# Designing a minibinder against RNA 2',3'-cyclic phosphodiesterase

A phenylalanine, flanked by histidines and threonines, marks the binding site on this RNA 2',3'-cyclic phosphodiesterase from Bacillaceae. Lysines and arginines lie around it, and a helical minibinder of 65 residues is modelled against this surface. All structures and outcomes here are computed, with each verdict coming from a prediction and none from an assay.

Target sequence: MAGNSHYFIGVPIDGSILDSLIHAQNQLKENEQVAFKSWTHPSDMHITLKFLGPAADNTIERLINNLQQINQLESFSLTIGGTGFFGNPQSPRVVWAGVHKTSPLLTLQKSVEKVCEDTGFSAEQRPYRPHITLAKKWSGEQTTGELMGDEPPEQNMAITKFQLYQIHPSQTPKYEVIKEFKLK

Starting binder: MTRLEAYLEAIRYIGRYSREHYRFLSRLYRRAARSGSARDWRRFFDAFDEVDDLYSMGIQQLGLA

Backbone model:
């Protein structure tokens, strides 16, 4: 394990959607009952398509070659908005912005999953649950009420690309774009 | 002990990728479970949060917290 970097594949967030998510983070930070150890840096915001874990350099090189075939999928629109959480509602592990699970998104995710599996990465057995993490690692006291008054509005975002990222756990931002893949 | 069961599931998930991280977290978990002390549990949770940064996309849906 020593020496291998960790990677994932995801869709970056930009434009007015990113501004809405930053605003949502600021609203959460203003709530005195809310405390998280980790707030997603704006450059790190993404929709995960596939977590890869550790991989050797030559495996990543083959993956990059194999991911090129996905450029035949067409761009599409996604609806992003609202909030949810994972973990205990009064002290959630993760707070996220919602992503509508549509047929084009599922097709993209399945195509990425297949390419990764053919390259030797383990298949994911759990259902795909798309989301955009805003904060994680709750560190406050249990809340007595709602965490956020105004949720991010639902907005459409054009999905025209996805990216391979390397994880740098000691940095902020943590995620380095290794390669970008454009959709038609 | 539903919360602790979620941490055990996360440790098992991590173990699919790293035997070293699995052994490290498991050792701290077992020590804390045996002693029951707040200090040992804090050590476990702090260590888990550090390892989490490499695996969070794979484990964040579990009922941790």
């Amino acid at each position: 394990m020593a020496g291998n970097s960790h990677y994932f594949i995801g869709v970056p967030i930009d434009g007015s959607i990113l501004d809405s998510l930053i605003h949502a983070q600021n609203q959460l930070k203003e709530n005195e009952q809310v405390a998280f150890k980790s707030w997603t840096h704006p450059s790190d915001m993404h929709i995960t398509l596939k977590f890869l874990g550790p991989a050797a350099d030559n495996t990543i090189e083959r993956l990059i070659n194999n991911l090129q075939q996905i450029n035949q999928l067409e761009s599409f629109s996604l609806t992003i908005g609202g909030t949810g959480f994972f973990g205990n509602p009064q002290s959630p592990r993760v707070v996220w912005a919602g992503v509508h699970k549509t047929s084009p998104l599922l097709t993209l995710q399945k195509s990425v999953e297949k390419v990764c599996e053919d390259t030797g990465f383990s298949a994911e057995q759990r259902p795909y649950r798309p989301h955009i993490t805003l904060a994680k690692k709750w560190s406050g006291e249990q809340t007595t009420g709602e965490l956020m008054g105004d949720e991010p509005p639902e907005q459409n975002m054009a999905i025209t690309k996805f990216q391979l990222y390397q994880i740098h756990p000691s940095q902020t931002p943590k995620y380095e774009v290794i390669k970008e893949f454009k959709l038609k | 002990m539903t919360r602790l069961e979620a941490y055990l599931e996360a440790i098992r998930y991590i173990g699919r990728y790293s035997r070293e991280h699995y052994r490290f977290l498991s050792r701290l978990y077992r020590r804390a479970a045996r002693s029951g002390s707040a200090r040992d549990w804090r050590r476990f949770f702090d260590a888990f949060d550090e390892v989490d940064d490499l695996y969070s996309m794979g484990i964040q849906q579990l009922g941790l917290a």

The phenylalanine is the target's F51, which the binder approaches with its first and third helices. Every swap changes a binder residue, and each variant is built on, and compared with, the best design so far.

## 1. L54->V and Q60->I

In the binder's third helix, L54 rests against target H6 and P169, while Q60 touches target F86 and hydrogen-bonds to H131 and T133. The pair of swaps probably brings a large loss in affinity and is dropped.

V54 keeps the same neighbours. I60 meets target F86, V94 and T133, but its hydrocarbon side chain cannot form hydrogen bonds. Losing those bonds is a plausible cause, although the two swaps cannot be separated.

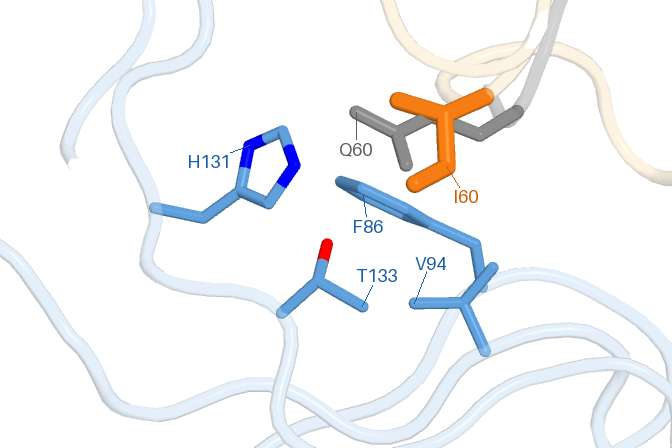
Q60->I is shown with the old side chain in gray, the new one in orange and target F86, V94, H131 and T133 in blue. Dashes in these pictures mark polar contacts in a single prediction; only those that persist from model to model count as bonds in the text.

## 2. D49->W

D49, in the third helix, forms salt bridges with target K37 and R93, and its backbone hydrogen-bonds to K137. The predicted outcome for binding is an improvement, and this variant becomes the best design so far.

W49 lies against target R93, K136 and K137, and the binder's Y7 now also reaches R93. Lysine and arginine have long hydrocarbon stems beneath their charges. Covering these with a broad ring may be worth more than exposed salt bridges.

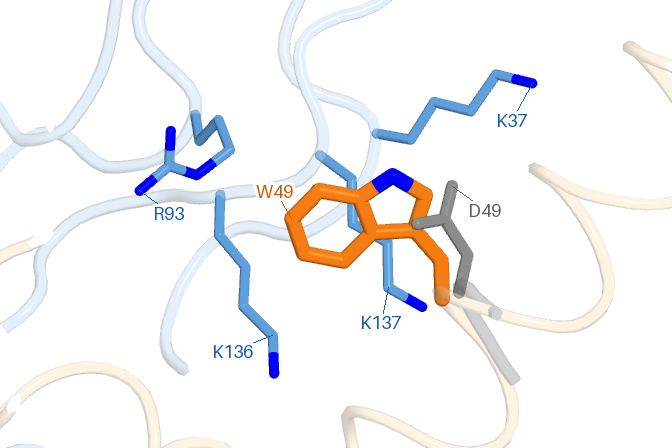
D49->W is shown with target K37, R93, K136 and K137.

## 3. M57->P

M57 extends from the third helix into a pocket lined by target F8, H46, T48, F51, I167 and Y175. Under M57->P, predicted affinity holds steady, and methionine stays.

P57 retains most of these neighbours, loses H46 and makes a backbone hydrogen bond to T48. Proline often disrupts helices, but its compact nonpolar ring seems acceptable here. Binder Q60 loses its bond to target H131 while new salt bridges appear elsewhere, so gains and losses may cancel.

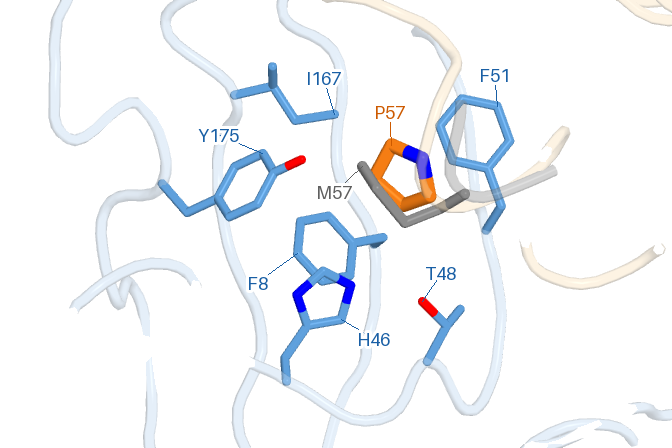
M57->P is shown with target F8, H46, T48, F51, I167 and Y175.

## 4. L64->I

L64, in the binder's tail, hydrogen-bonds to target R93 through its backbone. Carrying isoleucine, the binder probably holds the target about as well as before, and the swap is not kept.

I64 preserves the bond and adds side-chain contact with R93. A backbone interaction is likely to tolerate so conservative a change.

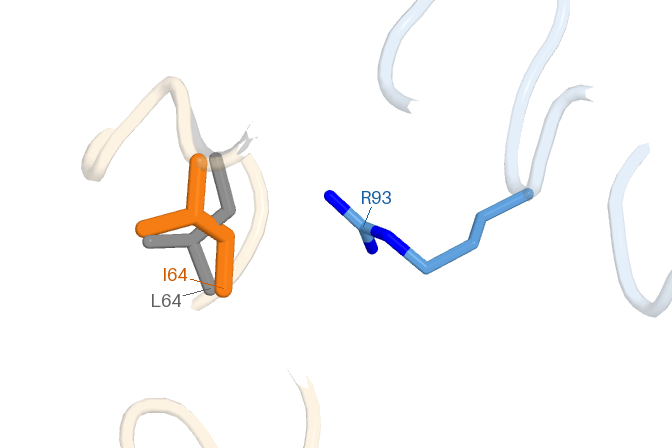
L64->I is shown with target R93.

## 5. G63->K

G63, also in the tail, only grazes target F86 and R129. The swap sharply reduces predicted affinity and is dropped.

K63 places a positive charge near target R129, and the binder's W49 loses contact with R93 and K136. Repulsion is a likely cause, though the tail may also need glycine's flexibility.

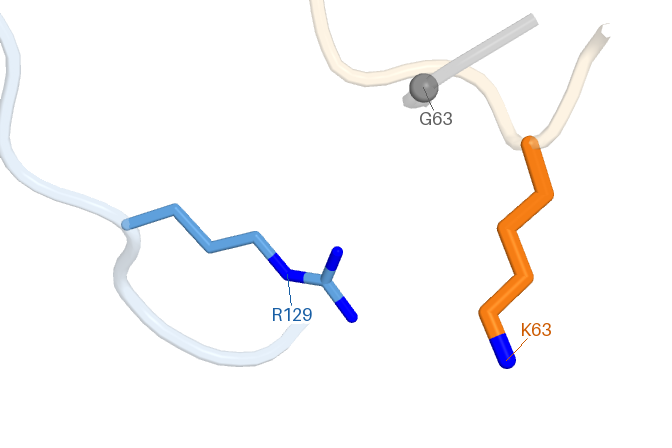
G63->K is shown with target R129, the old binder laid onto the new pose.

## 6. L54->Y

L54 sits against target H6 and P169. When tyrosine is introduced, the complex is predicted to be much weaker, so leucine stays.

Y54 touches the same residues, and the contacts do not explain the loss. The spot may suit leucine's particular size and shape, which would also fit the earlier result with valine.

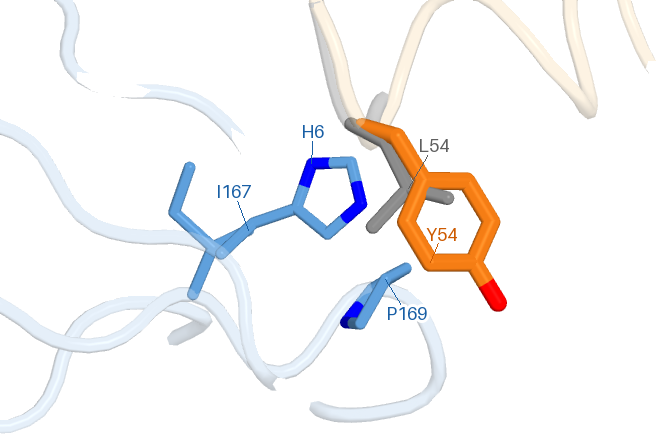
L54->Y is shown with target H6, I167 and P169.

## 7. Y13->Q

Y13, in the first helix, leans on target F51. This swap probably costs a great deal of affinity and is set aside.

Q13 finds no stable partner and the binder shifts, drawing its Y17 away from target G53 and P54. The aromatic ring apparently helps seat the first helix in a way that a flexible amide cannot.

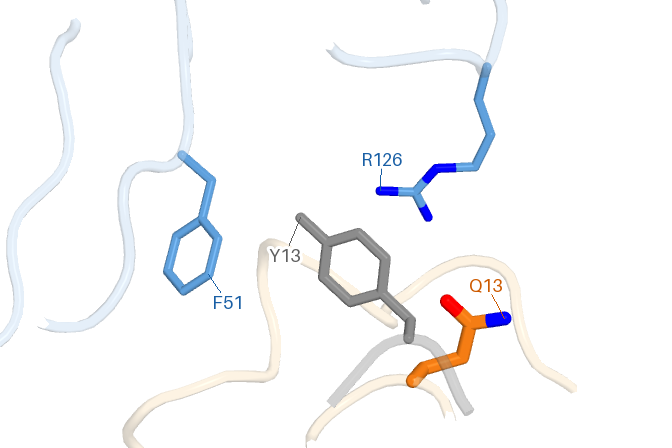
Y13->Q is shown with target F51 and R126.

## 8. L62->R

L62, at the end of the third helix, touches target R126. With arginine in its place, the predicted outcome is no real change, and leucine is retained.

R62 still touches R126 and gains a salt bridge with target E124. That attraction may be offset by repulsion from R126 and by binder Q61 loosening its hold on target R129.

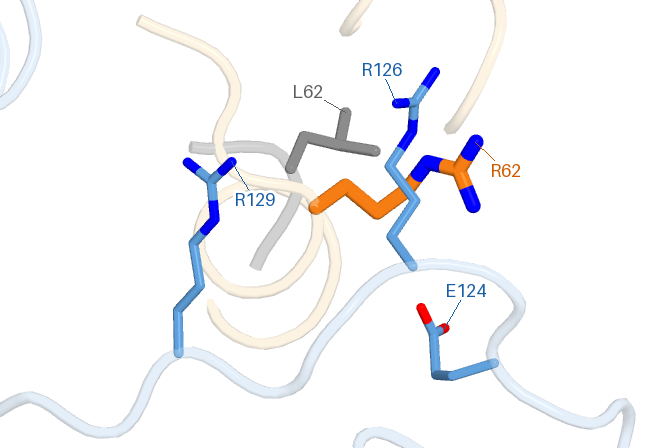
L62->R is shown with target E124, R126 and R129.

## 9. Q61->E

Q61, in the third helix, rests on target Y128 and R129 and makes hydrogen bonds with R129, including one to its backbone. Under Q61->E, predicted affinity falls steeply, and glutamine stays.

E61 touches target F86 and R129 without those bonds, and no salt bridge replaces them. Glutamine's amide can donate a hydrogen bond to a backbone carbonyl, whereas a carboxylate cannot. That probably matters more here than complementary charge.

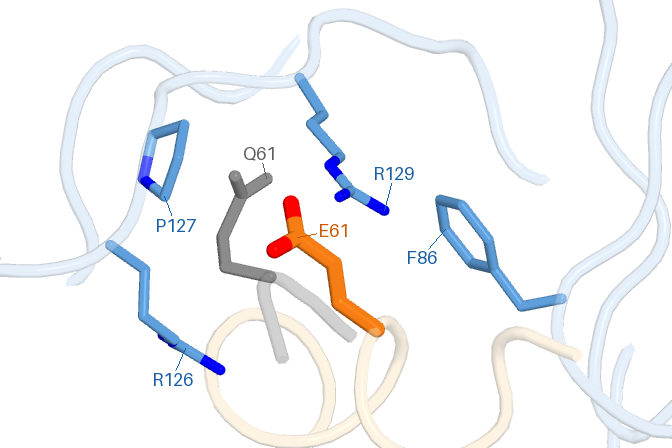
Q61->E is shown with target F86, R126, P127 and R129, the old binder laid onto the new pose.

## 10. A6->E and Y13->N

In the first helix, A6 lightly brushes target R93 and Y13 contacts target F51. Carrying both swaps, the binder is probably far weaker than the best design so far, and neither is kept.

No reliable placement emerges, so new contacts cannot be described. Losing the ring at position 13 could be enough, as the glutamine variant suggests, but the share due to E6 is unknown.

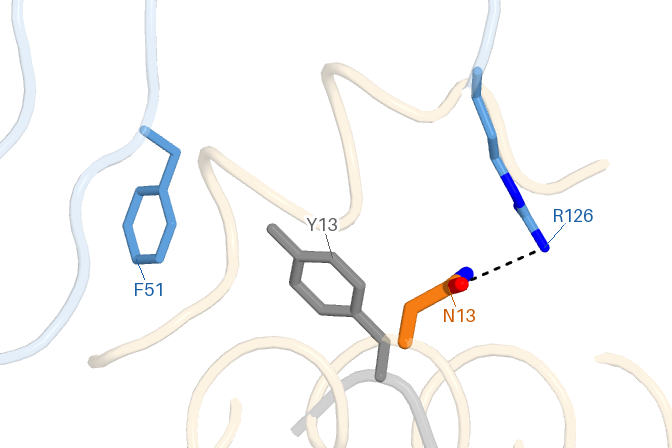
Y13->N is shown with target F51 and R126.

## 11. Y17->L

Y17, one helical turn beyond Y13, covers target F51, G53 and P54. The swap greatly reduces predicted affinity and is dropped.

L17 reaches only P54. Glycine leaves the target's backbone exposed, and a flat ring probably spans this shallow patch better than a shorter, branched side chain.

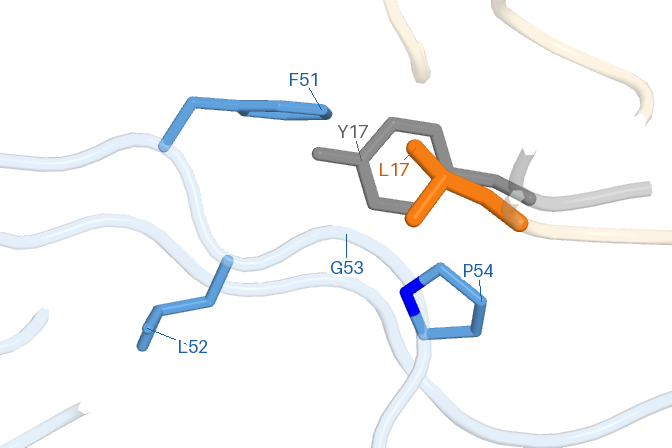
Y17->L is shown with target F51, L52, G53 and P54.

## 12. M57->R and Q60->L

M57 occupies the pocket around target F8 and F51. Q60 touches target F86 and V94 and hydrogen-bonds to H131 and T133. When both swaps are introduced, the modelled complex is much weaker, and the variant is discarded.

R57 hydrogen-bonds to target T133 and Y175 but loses T48, F51 and I167, while L60 keeps only V94. Either a charge in a largely nonpolar pocket or the loss of glutamine's bonds could be responsible.

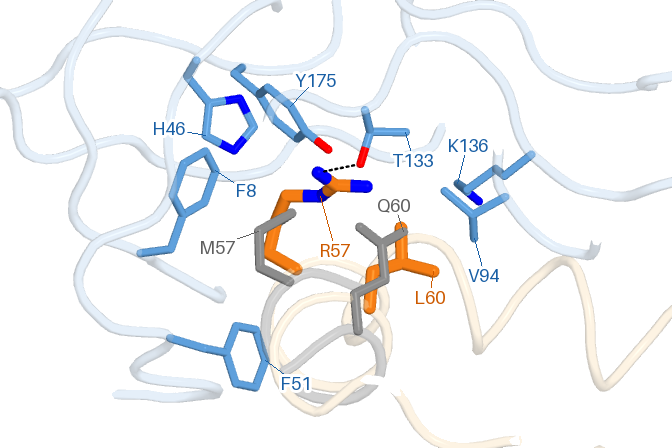
M57->R and Q60->L are shown with target F8, H46, F51, V94, T133, K136 and Y175.

## 13. D53->S and L64->E

D53, in the third helix, forms a salt bridge with target K136 and touches K174. The backbone of L64 bonds to target R93. Together the swaps probably cause a large loss in affinity, and both are dropped.

S53 only skims target I167 and P169, and E64 lies against F86. The binder's Y13 and Y17 also lose contacts. The missing salt bridge or the rearranged tail may have unsettled the binder, but neither swap is tested alone.

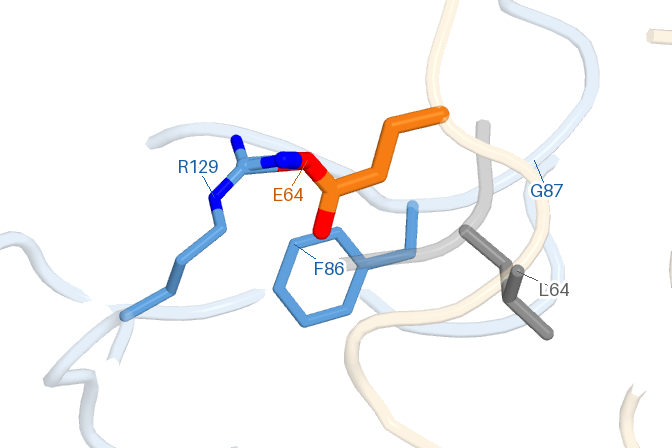
L64->E is shown with target F86, G87 and R129, the old binder laid onto the new pose.

## 14. Y17->F and M57->V

Y17 lies across target F51, G53 and P54, while M57 reaches through its pocket to H46, I167 and Y175. The predicted outcome is better binding. Both swaps join W49 in the best design so far.

F17 covers the same patch as tyrosine, and V57 touches just target F8, T48 and F51. New salt bridges link binder R16 to target E124 and binder D53 to target K174. A compact side chain may let the helix settle better, although this variant alone cannot assign the credit.

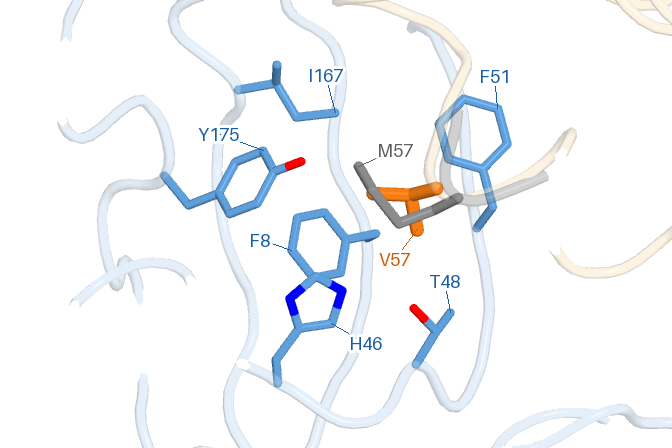
M57->V is shown with target F8, H46, T48, F51, I167 and Y175.

## 15. F17->Y

F17 rests on target F51, G53 and P54. With its hydroxyl restored, predicted affinity is essentially unchanged, and phenylalanine stays.

Y17 makes the same contacts, so the ring appears to be what counts. This variant also isolates V57, pointing to valine as the source of the preceding gain.

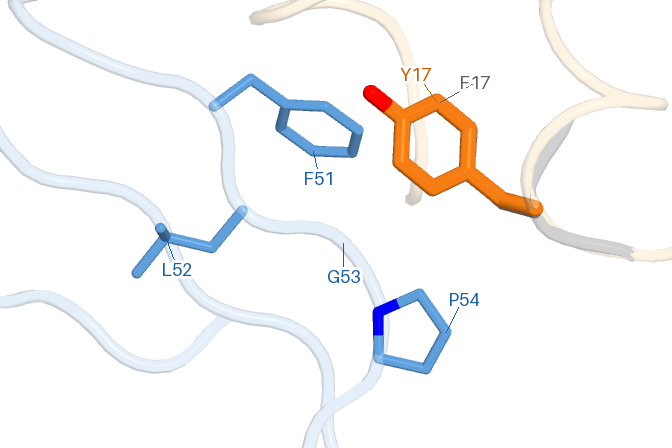
F17->Y is shown with target F51, L52, G53 and P54.

## 16. V57->P and A65->L

V57 touches target F8, T48 and F51, and the backbone of the terminal A65 bonds to target R93. Carrying both swaps, the binder is probably no different in strength, and neither is adopted.

P57 keeps valine's neighbours. L65 leans on R93, while binder L64 loses a backbone bond to target G87. The pocket again seems to accept a small nonpolar residue, though opposing effects of the two swaps cannot be excluded.

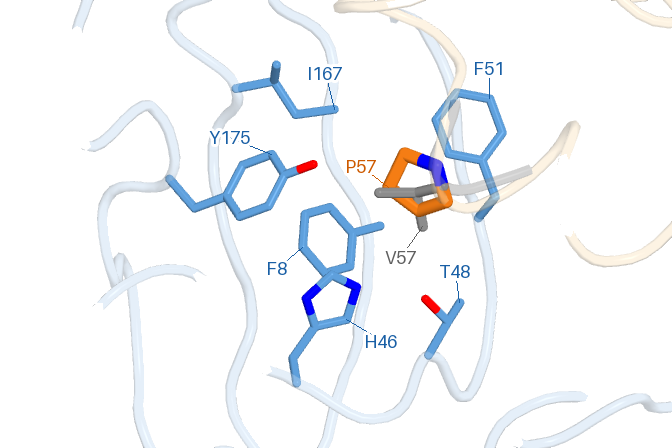
V57->P is shown with target F8, H46, T48, F51, I167 and Y175.

## What the target wants from a binder

The best design overall is variant 14, which carries Y17->F, D49->W and M57->V. Its interface is modelled with confidence, and it is predicted to bind far better than the starting design.

Final binder: MTRLEAYLEAIRYIGRFSREHYRFLSRLYRRAARSGSARDWRRFFDAFWEVDDLYSVGIQQLGLA

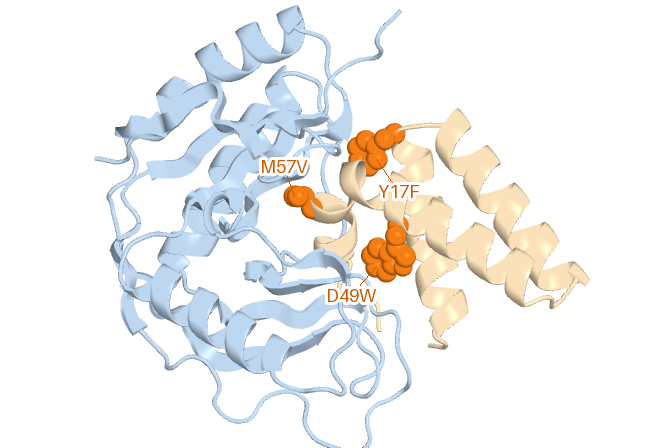
The final complex is shown with the target in pale blue, the binder in pale orange and the side chains that differ from the start as orange spheres.

The predictions favor aromatic rings at binder positions 13 and 17, against target F51 and the adjoining G53 and P54. Tyrosine serves at 13, and either tyrosine or phenylalanine at 17. In the third helix, they favor tryptophan at 49 across target R93, K136 and K137, leucine at 54 against H6 and P169, and a compact nonpolar residue such as valine at 57.

Polar contacts complete the modelled interface. Binder Q61 bonds to target R129, Q60 to H131 and T133, and D53 pairs with K136 and K174, although the evidence for Q60 and D53 comes only from combined swaps. Positions 62, 64 and 65 tolerate some change.

The predictions argue against removing either ring from the first helix, or placing tyrosine at 54, glutamate at 61 or lysine at 63. Arginine at 57 is also suspect. Although the site is rich in positive charge, an acidic residue is not automatically favored: shape and well-placed hydrogen bonds appear to matter at least as much.